Side-chain replacements in a nanobody against a Bacillaceae cytoplasmic protein

The target was a cytoplasmic protein from Bacillaceae, or possibly one domain of it: MRFPKDEDGQTLELLYKNGVDFNKKHQLDFFIVLENEKDAFELGRELEERNFMFTIEEDPETKEWVCCVTKEMYLDYDEIVSFQKELNKLSKPFNGYCDGWGTLVE

The starting binder was a nanobody (VHH): QLQLVESGGGLVQAGGSMRLSCAASGTKSIVYAGWHRQAPGKQRELVARIFNDVALYDDSVKGRFTISRDNTKNTVYLQMNSLKVEDTAVYYCAADESVWASSSSGRWAYWGQGTQVTVSS

Residues are numbered sequentially along each chain, not by an antibody scheme. Every structure and binding effect described here was predicted by computation, not measured.

The site combined a helical surface, including target Glu7, Thr11, Leu14 and Asn18, with strand residues Phe31 and Asp99 to Leu104, and the adjoining loop residues Val105 and Glu106. In the starting model, the binder's CDR2 lay against the helical surface, while CDR3 reached both that surface and the strands, making backbone hydrogen bonds to target Trp101 and Thr103.

Candidate 1. Arg107→His replaced a CDR3 residue that rested against target Phe31 and formed salt bridges with Asp59 and Asp99. In silico, the replacement raised affinity greatly, and it was carried forward. Histidine kept the Phe31 contact without either salt bridge. Elsewhere, binder Phe51 reached target Leu15, and binder Glu97 and Ser102 gained backbone hydrogen bonds to target Val105 and Glu7, respectively. The shorter side chain probably let the loop settle more favorably, outweighing the lost charge pairs.

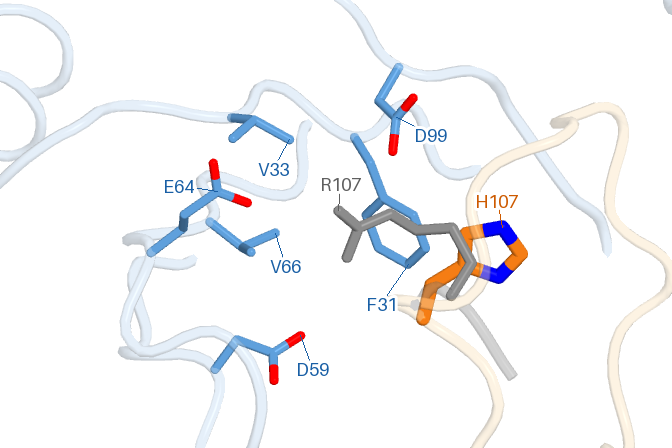
Arg107→His is shown near target Phe31, Asp59 and Asp99, with the old side chain gray, the new one orange and target residues blue. Here and below, any dashes link polar atoms that lie close in one sampled model; the description keeps to bonds found in a majority of the models.

Candidate 2. Tyr32→Trp in CDR1 was combined with Ala101→Lys in CDR3. The tyrosine had grazed target Leu14, while the alanine fitted against Glu7, Thr11 and Trp101. Carrying both, the binder was predicted to interact far more weakly than the best design so far. The new tryptophan only brushed target Val105, and the lysine only brushed Trp101, losing the backbone bond there. Binder Arg49 also lost its salt bridge to target Glu7. Lysine may have fitted poorly between helix and strand, although either replacement could have been responsible.

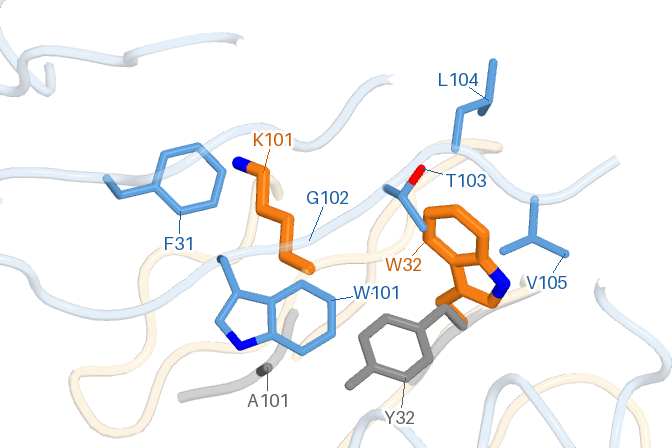
Ala101→Lys and Tyr32→Trp are shown near target Trp101 and Val105, with the old binder laid onto the new pose.

Candidate 3. Arg49→Thr changed the CDR2 residue that paired with target Glu7 and hydrogen-bonded to Thr11. The prediction for this replacement was weaker affinity, and arginine was retained. Threonine made no lasting target contact. It was presumably too short to span the gap and had no charge to offer the glutamate; a new backbone bond from binder Ser103 to target Glu7 did not compensate.

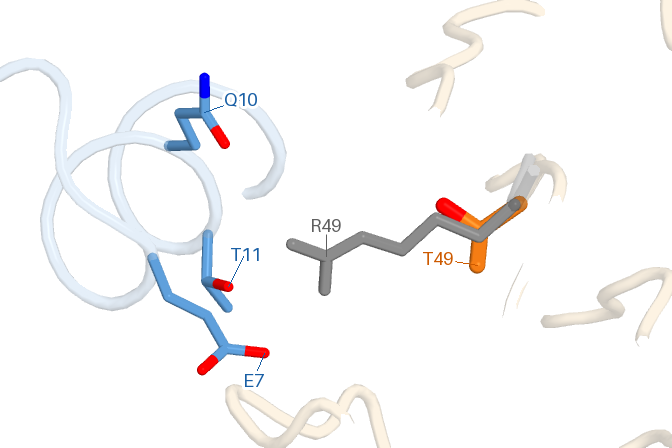
Arg49→Thr is shown with target Glu7, Gln10 and Thr11.

Candidate 4. Ser102→His altered a CDR3 residue that made a backbone hydrogen bond with target Glu7 and also bonded to the backbone of Asp99. In silico, it lowered affinity and was set aside. Histidine kept only the first bond, and the salt bridge from binder Arg49 and two CDR3 contacts with target Val105 disappeared. A ring probably could not reproduce the close approach of serine's small hydroxyl group.

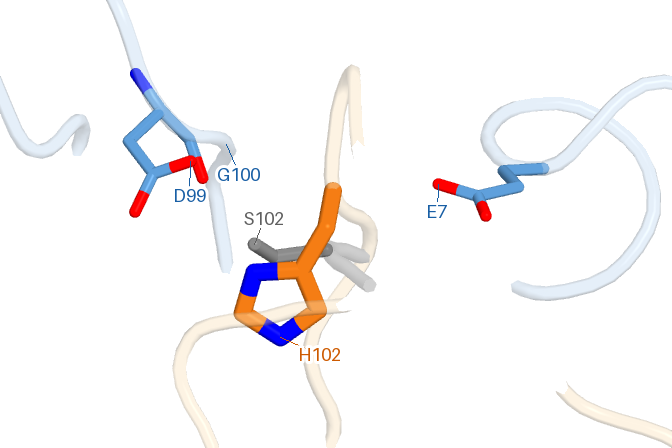
Ser102→His is shown with target Glu7, Asp99 and Gly100.

Candidate 5. Ser98→Tyr and Val99→His changed neighbors in CDR3. The serine had lightly touched target Thr103 to Val105; the valine lay against Leu15 and Val105 and shared a backbone bond with Thr103. With this pair, the modelled interaction was much weaker than that of the best design so far. The binder shifted, histidine bonded to the backbone of target Val105 instead, and tyrosine scarcely reached Leu104. A polar ring may have suited valine's hydrophobic niche poorly, but its effect was not isolated.

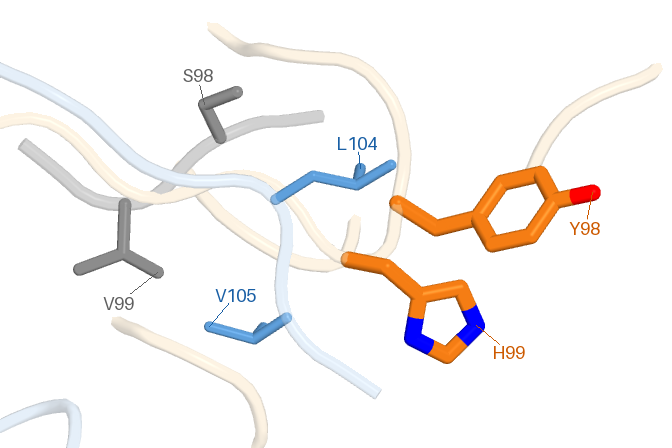
Val99→His and Ser98→Tyr are shown near target Leu104 and Val105, with the old binder laid onto the new pose.

Candidate 6. Glu97→Arg and Val99→Ser replaced the CDR3 residues whose backbones paired with target Val105 and Thr103. For this combination, the prediction was a large loss of affinity. The binder could not be placed reliably, so no new contacts could be assigned. Removing valine's hydrophobic surface was a plausible cause, though the arginine might also have contributed.

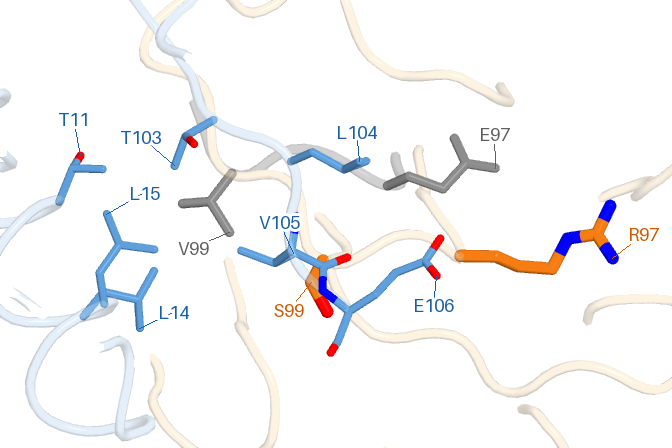
Val99→Ser and Glu97→Arg are shown near target Leu15, Thr103 and Val105, with the variant laid onto the earlier design's pose.

Candidate 7. Glu97→Lys was paired with Ser103→Asn, also in CDR3. The glutamate had held target Val105 through its backbone, and the serine had skimmed Glu7. In silico, the pair raised affinity, and both replacements were kept. Lysine preserved the backbone bond, added another to target Glu106 and lay against that residue, while asparagine remained marginal. Binder Ser102 gained a hydrogen bond to target Asp99. A positive charge probably suited the acidic end of the target chain, but the gain could be credited only to the pair.

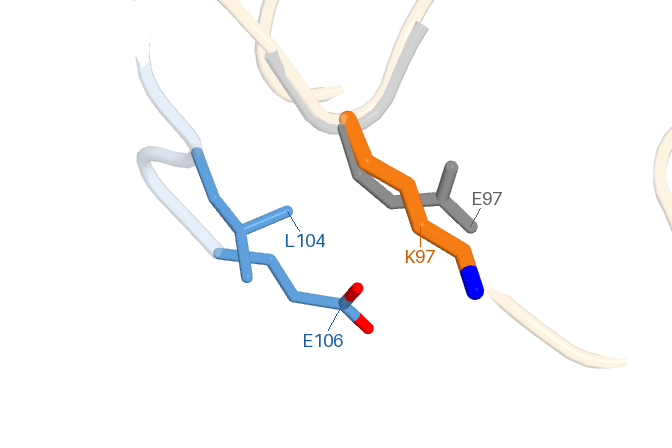
Glu97→Lys is shown with target Leu104 and Glu106.

Candidate 8. Val31→Thr changed a CDR1 residue in glancing contact with target Val105. Carrying it, the binder formed a predicted interaction that roughly matched that of the best design so far, and valine stayed. Threonine rested against target Glu106. The two side chains have similar shapes, and this peripheral position apparently tolerated either.

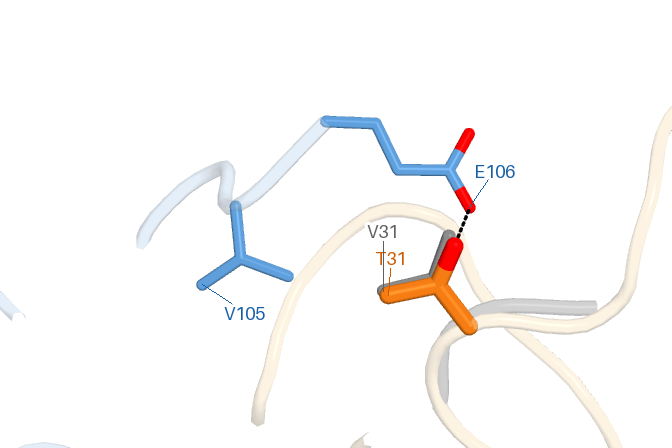
Val31→Thr is shown with target Val105 and Glu106.

Candidate 9. Trp100→Gln and Gly106→Ser both fell in CDR3. The tryptophan had covered target Asp29, Phe31, Trp101 and Gly102, whereas the glycine had no stable partner. Here the prediction was improved affinity, and both were carried forward. Glutamine gave up that packing and made a backbone hydrogen bond with target Thr11. The new serine just reached target Asp99, while binder Ser102 lost its extra bond there. Less bulk at position 100 or less flexibility at 106 might have helped seat the loop.

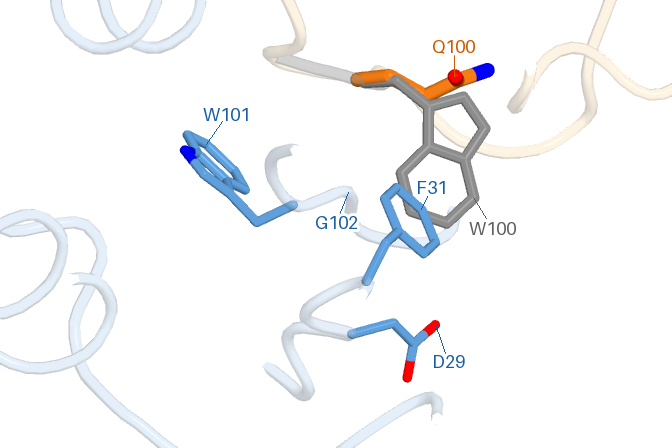
Trp100→Gln is shown with target Asp29, Phe31, Trp101 and Gly102.

Candidate 10. Val54→Tyr in CDR2 accompanied Ser102→Asn. The valine had sat against target Leu14, Lys17 and Asn18, and the serine had bonded to Glu7 and Asp99. In silico, the combination lowered affinity. Tyrosine gained a hydrogen bond to target Glu13 but left Asn18, and asparagine made neither of serine's bonds. Those losses probably outweighed the new bond, consistent with candidate 4.

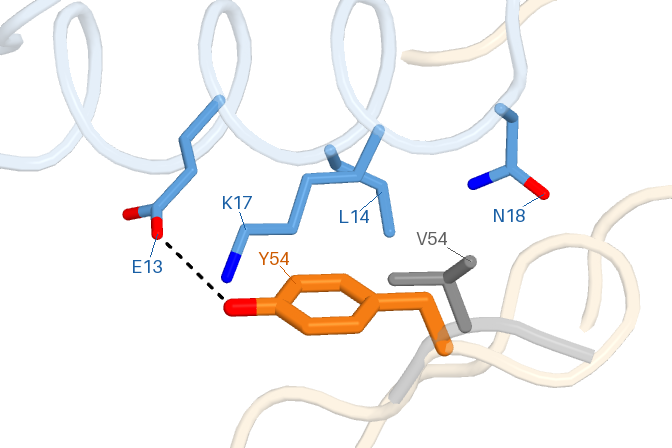
Val54→Tyr is shown with target Glu13, Leu14, Lys17 and Asn18.

Candidate 11. Leu56→Tyr and Ser98→Val replaced a CDR2 residue touching target Gln10 and Leu14 and a CDR3 residue touching Thr103. With both, the binder was expected to hold the target far more weakly than the best design so far. Tyrosine added a hydrogen bond to target Glu13, and valine spread across Gly102 to Leu104. However, binder Val54, Gln100 and His107 lost contacts with target Asn18, Thr11 and Asp99, respectively. The added bulk may have gained local contacts at the expense of the wider fit.

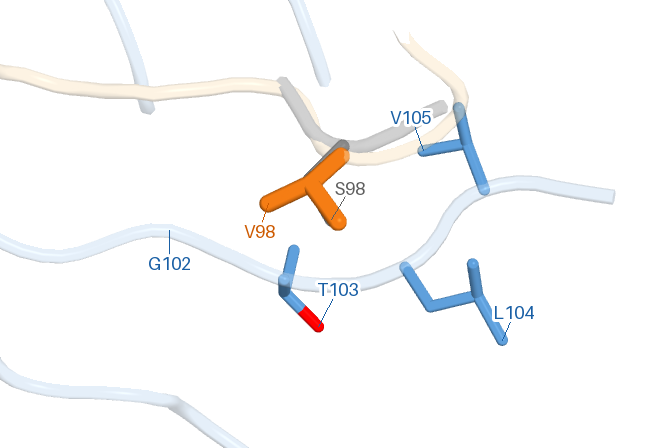
Ser98→Val is shown with target Gly102, Thr103, Leu104 and Val105.

Candidate 12. Ala101→Tyr enlarged the residue nestled among target Glu7, Thr11 and Trp101. The computed effect of this replacement was weaker affinity. Tyrosine kept those neighbors, reached target Gly100 and hydrogen-bonded to Asp8, but the backbone bond to Trp101 vanished, as did that between binder Gln100 and target Thr11. Alanine's small size probably allowed the two backbones to meet, a reading that also fitted candidate 2.

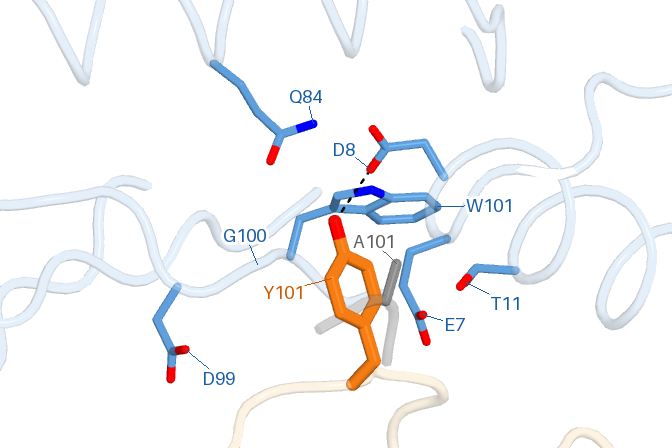
Ala101→Tyr is shown with target Glu7, Asp8, Thr11, Gly100 and Trp101.

Candidate 13. Gln100→Trp and His107→Arg restored two starting residues. The glutamine had made a backbone bond with target Thr11, and the histidine by now touched Phe31 and hydrogen-bonded to Asp99. In silico, the restoration lowered affinity. Tryptophan again covered target Phe31, Trp101 and Gly102, and arginine formed a salt bridge with Asp99. These contacts did not explain the decline, although candidate 1 suggested that arginine contributed.

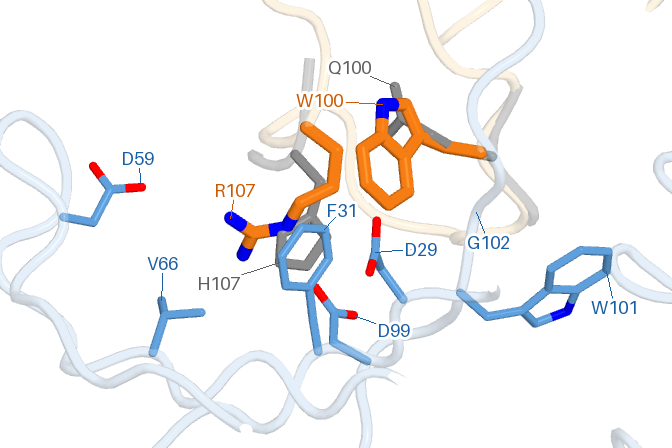
Gln100→Trp and His107→Arg are shown with target Phe31, Asp99, Trp101 and Gly102.

Candidate 14. Val99→Met and Ser102→Leu changed the valine beside target Leu15, Thr103 and Val105 and the serine bonded to Glu7 and Asp99. Carrying these, the binder had a much weaker predicted interaction than the best design so far. It shifted on the target, leaving methionine without a steady partner and leucine against Phe31, with neither of serine's bonds. Hydrophobic character apparently could not substitute for fit at one or both positions.

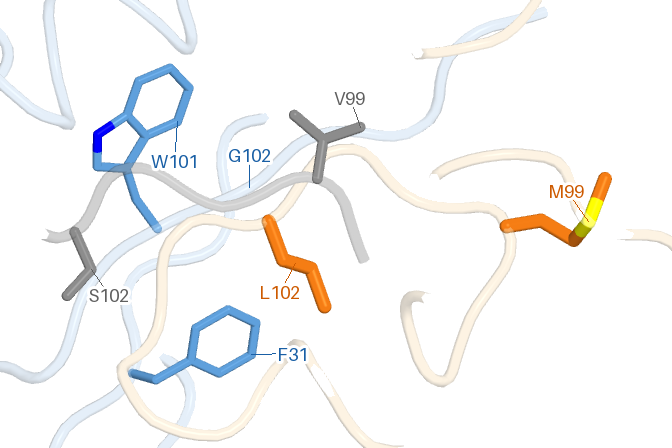
Val99→Met and Ser102→Leu are shown near target Phe31, Trp101 and Gly102, with the old binder laid onto the new pose.

Candidate 15. Tyr32→Ser and Ser98→His replaced residues that grazed target Leu14 and rested on Thr103, respectively. The prediction for the pair was sharply reduced affinity. The binder adopted a different pose, in which neither new residue held a target contact. Tyrosine may have supported the binder's loops, or histidine may have crowded the target strand; the two effects could not be separated.

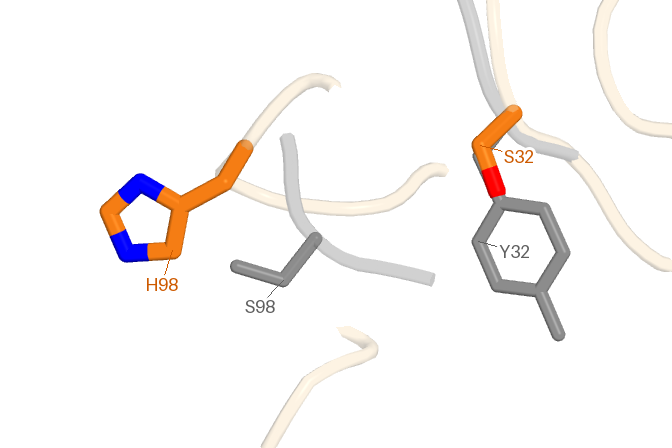
Ser98→His and Tyr32→Ser are shown with the old binder laid onto the new pose and no target residue close enough to draw.

Candidate 16. Lys97→Trp and Val99→Met altered the residues paired with the backbone of target Val105 and Thr103. In silico, they lowered affinity greatly. In a shifted pose, tryptophan found no stable partner and methionine lay on target Gly102 and Leu104. Binder Arg49 lost its salt bridge, and binder Phe51 left target Leu15 and Val105. The bulkier pair probably disturbed the alignment of CDR3 along the strand.

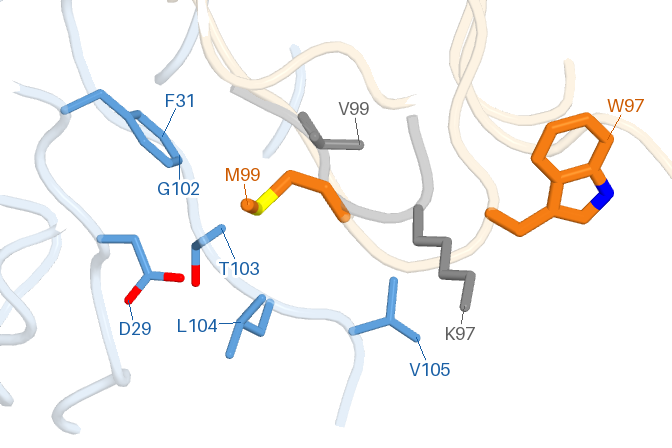
Val99→Met and Lys97→Trp are shown near target Gly102 to Val105, with the old binder laid onto the new pose.

Candidate 17. Ser102→His was tried again in the updated loop, where serine still bonded to target Glu7 and Asp99. Carrying it, the binder was predicted to interact far more weakly than the best design so far. This time histidine lost both bonds and lay against target Phe31, as leucine had. The position appeared to need a small hydrogen-bonding residue more than extra packing.

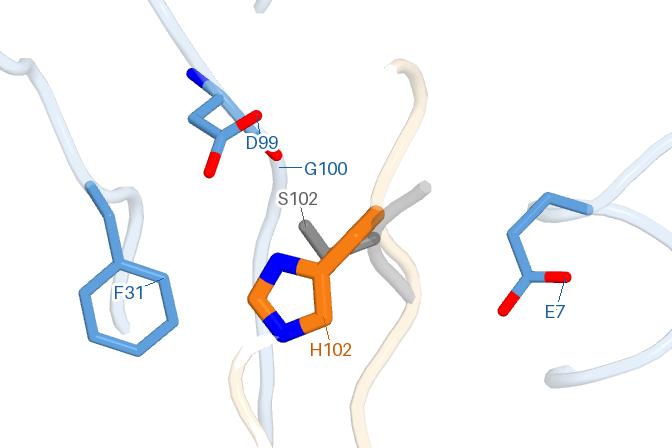
Ser102→His is shown with target Glu7, Phe31, Asp99 and Gly100.

Candidate 18. Tyr32→Ile changed only the CDR1 residue that skimmed target Leu14. Its computed effect was a large drop in affinity. Isoleucine touched Leu14 just as lightly, so direct contact did not explain the result. Binder Phe51 lost target Leu15, and binder Ser102 lost its bond to target Glu7, suggesting that tyrosine helped position the other loops.

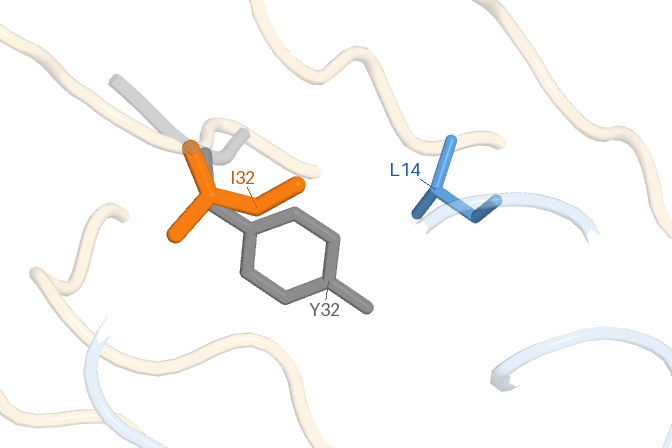
Tyr32→Ile is shown with target Leu14.

The best design overall was candidate 9, which carried Glu97→Lys, Trp100→Gln, Ser103→Asn, Gly106→Ser and Arg107→His. Its interface was modelled with confidence, and its predicted binding was far better than that of the starting nanobody.

Its sequence was: QLQLVESGGGLVQAGGSMRLSCAASGTKSIVYAGWHRQAPGKQRELVARIFNDVALYDDSVKGRFTISRDNTKNTVYLQMNSLKVEDTAVYYCAADKSVQASNSSSHWAYWGQGTQVTVSS

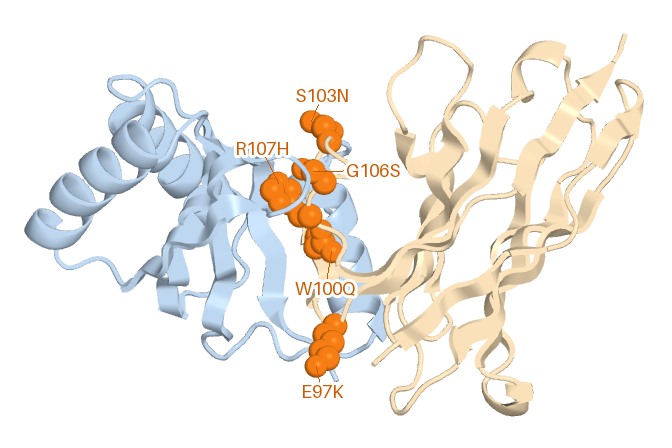
The final complex is shown with the target pale blue, the binder pale orange and the side chains that differ from the start as orange spheres.

Against the target's helical surface, the predictions favored a long, positive side chain at binder position 49, where arginine reached target Glu7 and Thr11. Binder Phe51, Val54 and Leu56 supplied hydrophobic cover for target Leu14, and binder Asn52 hydrogen-bonded to target Asn18, although none of these four was varied alone. Binder Tyr32 was worth keeping despite its slight direct contact.

Along the strand, they favored a CDR3 able to pair its backbone with target Trp101, Thr103 and Val105. In the binder, this meant a small alanine at 101, a compact hydrophobic valine at 99 and probably a positive lysine at 97, with small serines at 98 and 102. Binder Ser102, Ser104 and His107 hydrogen-bonded to target Asp99, and histidine was clearly preferred to arginine at 107. Support for binder Lys97, Ser98, Val99, Gln100, Asn103 and Ser106 came only from paired replacements. The changes to avoid were larger residues at 101 and 102, probably also at 98 and 99, and replacements that gained side-chain contacts at the cost of the loop's backbone hydrogen bonds.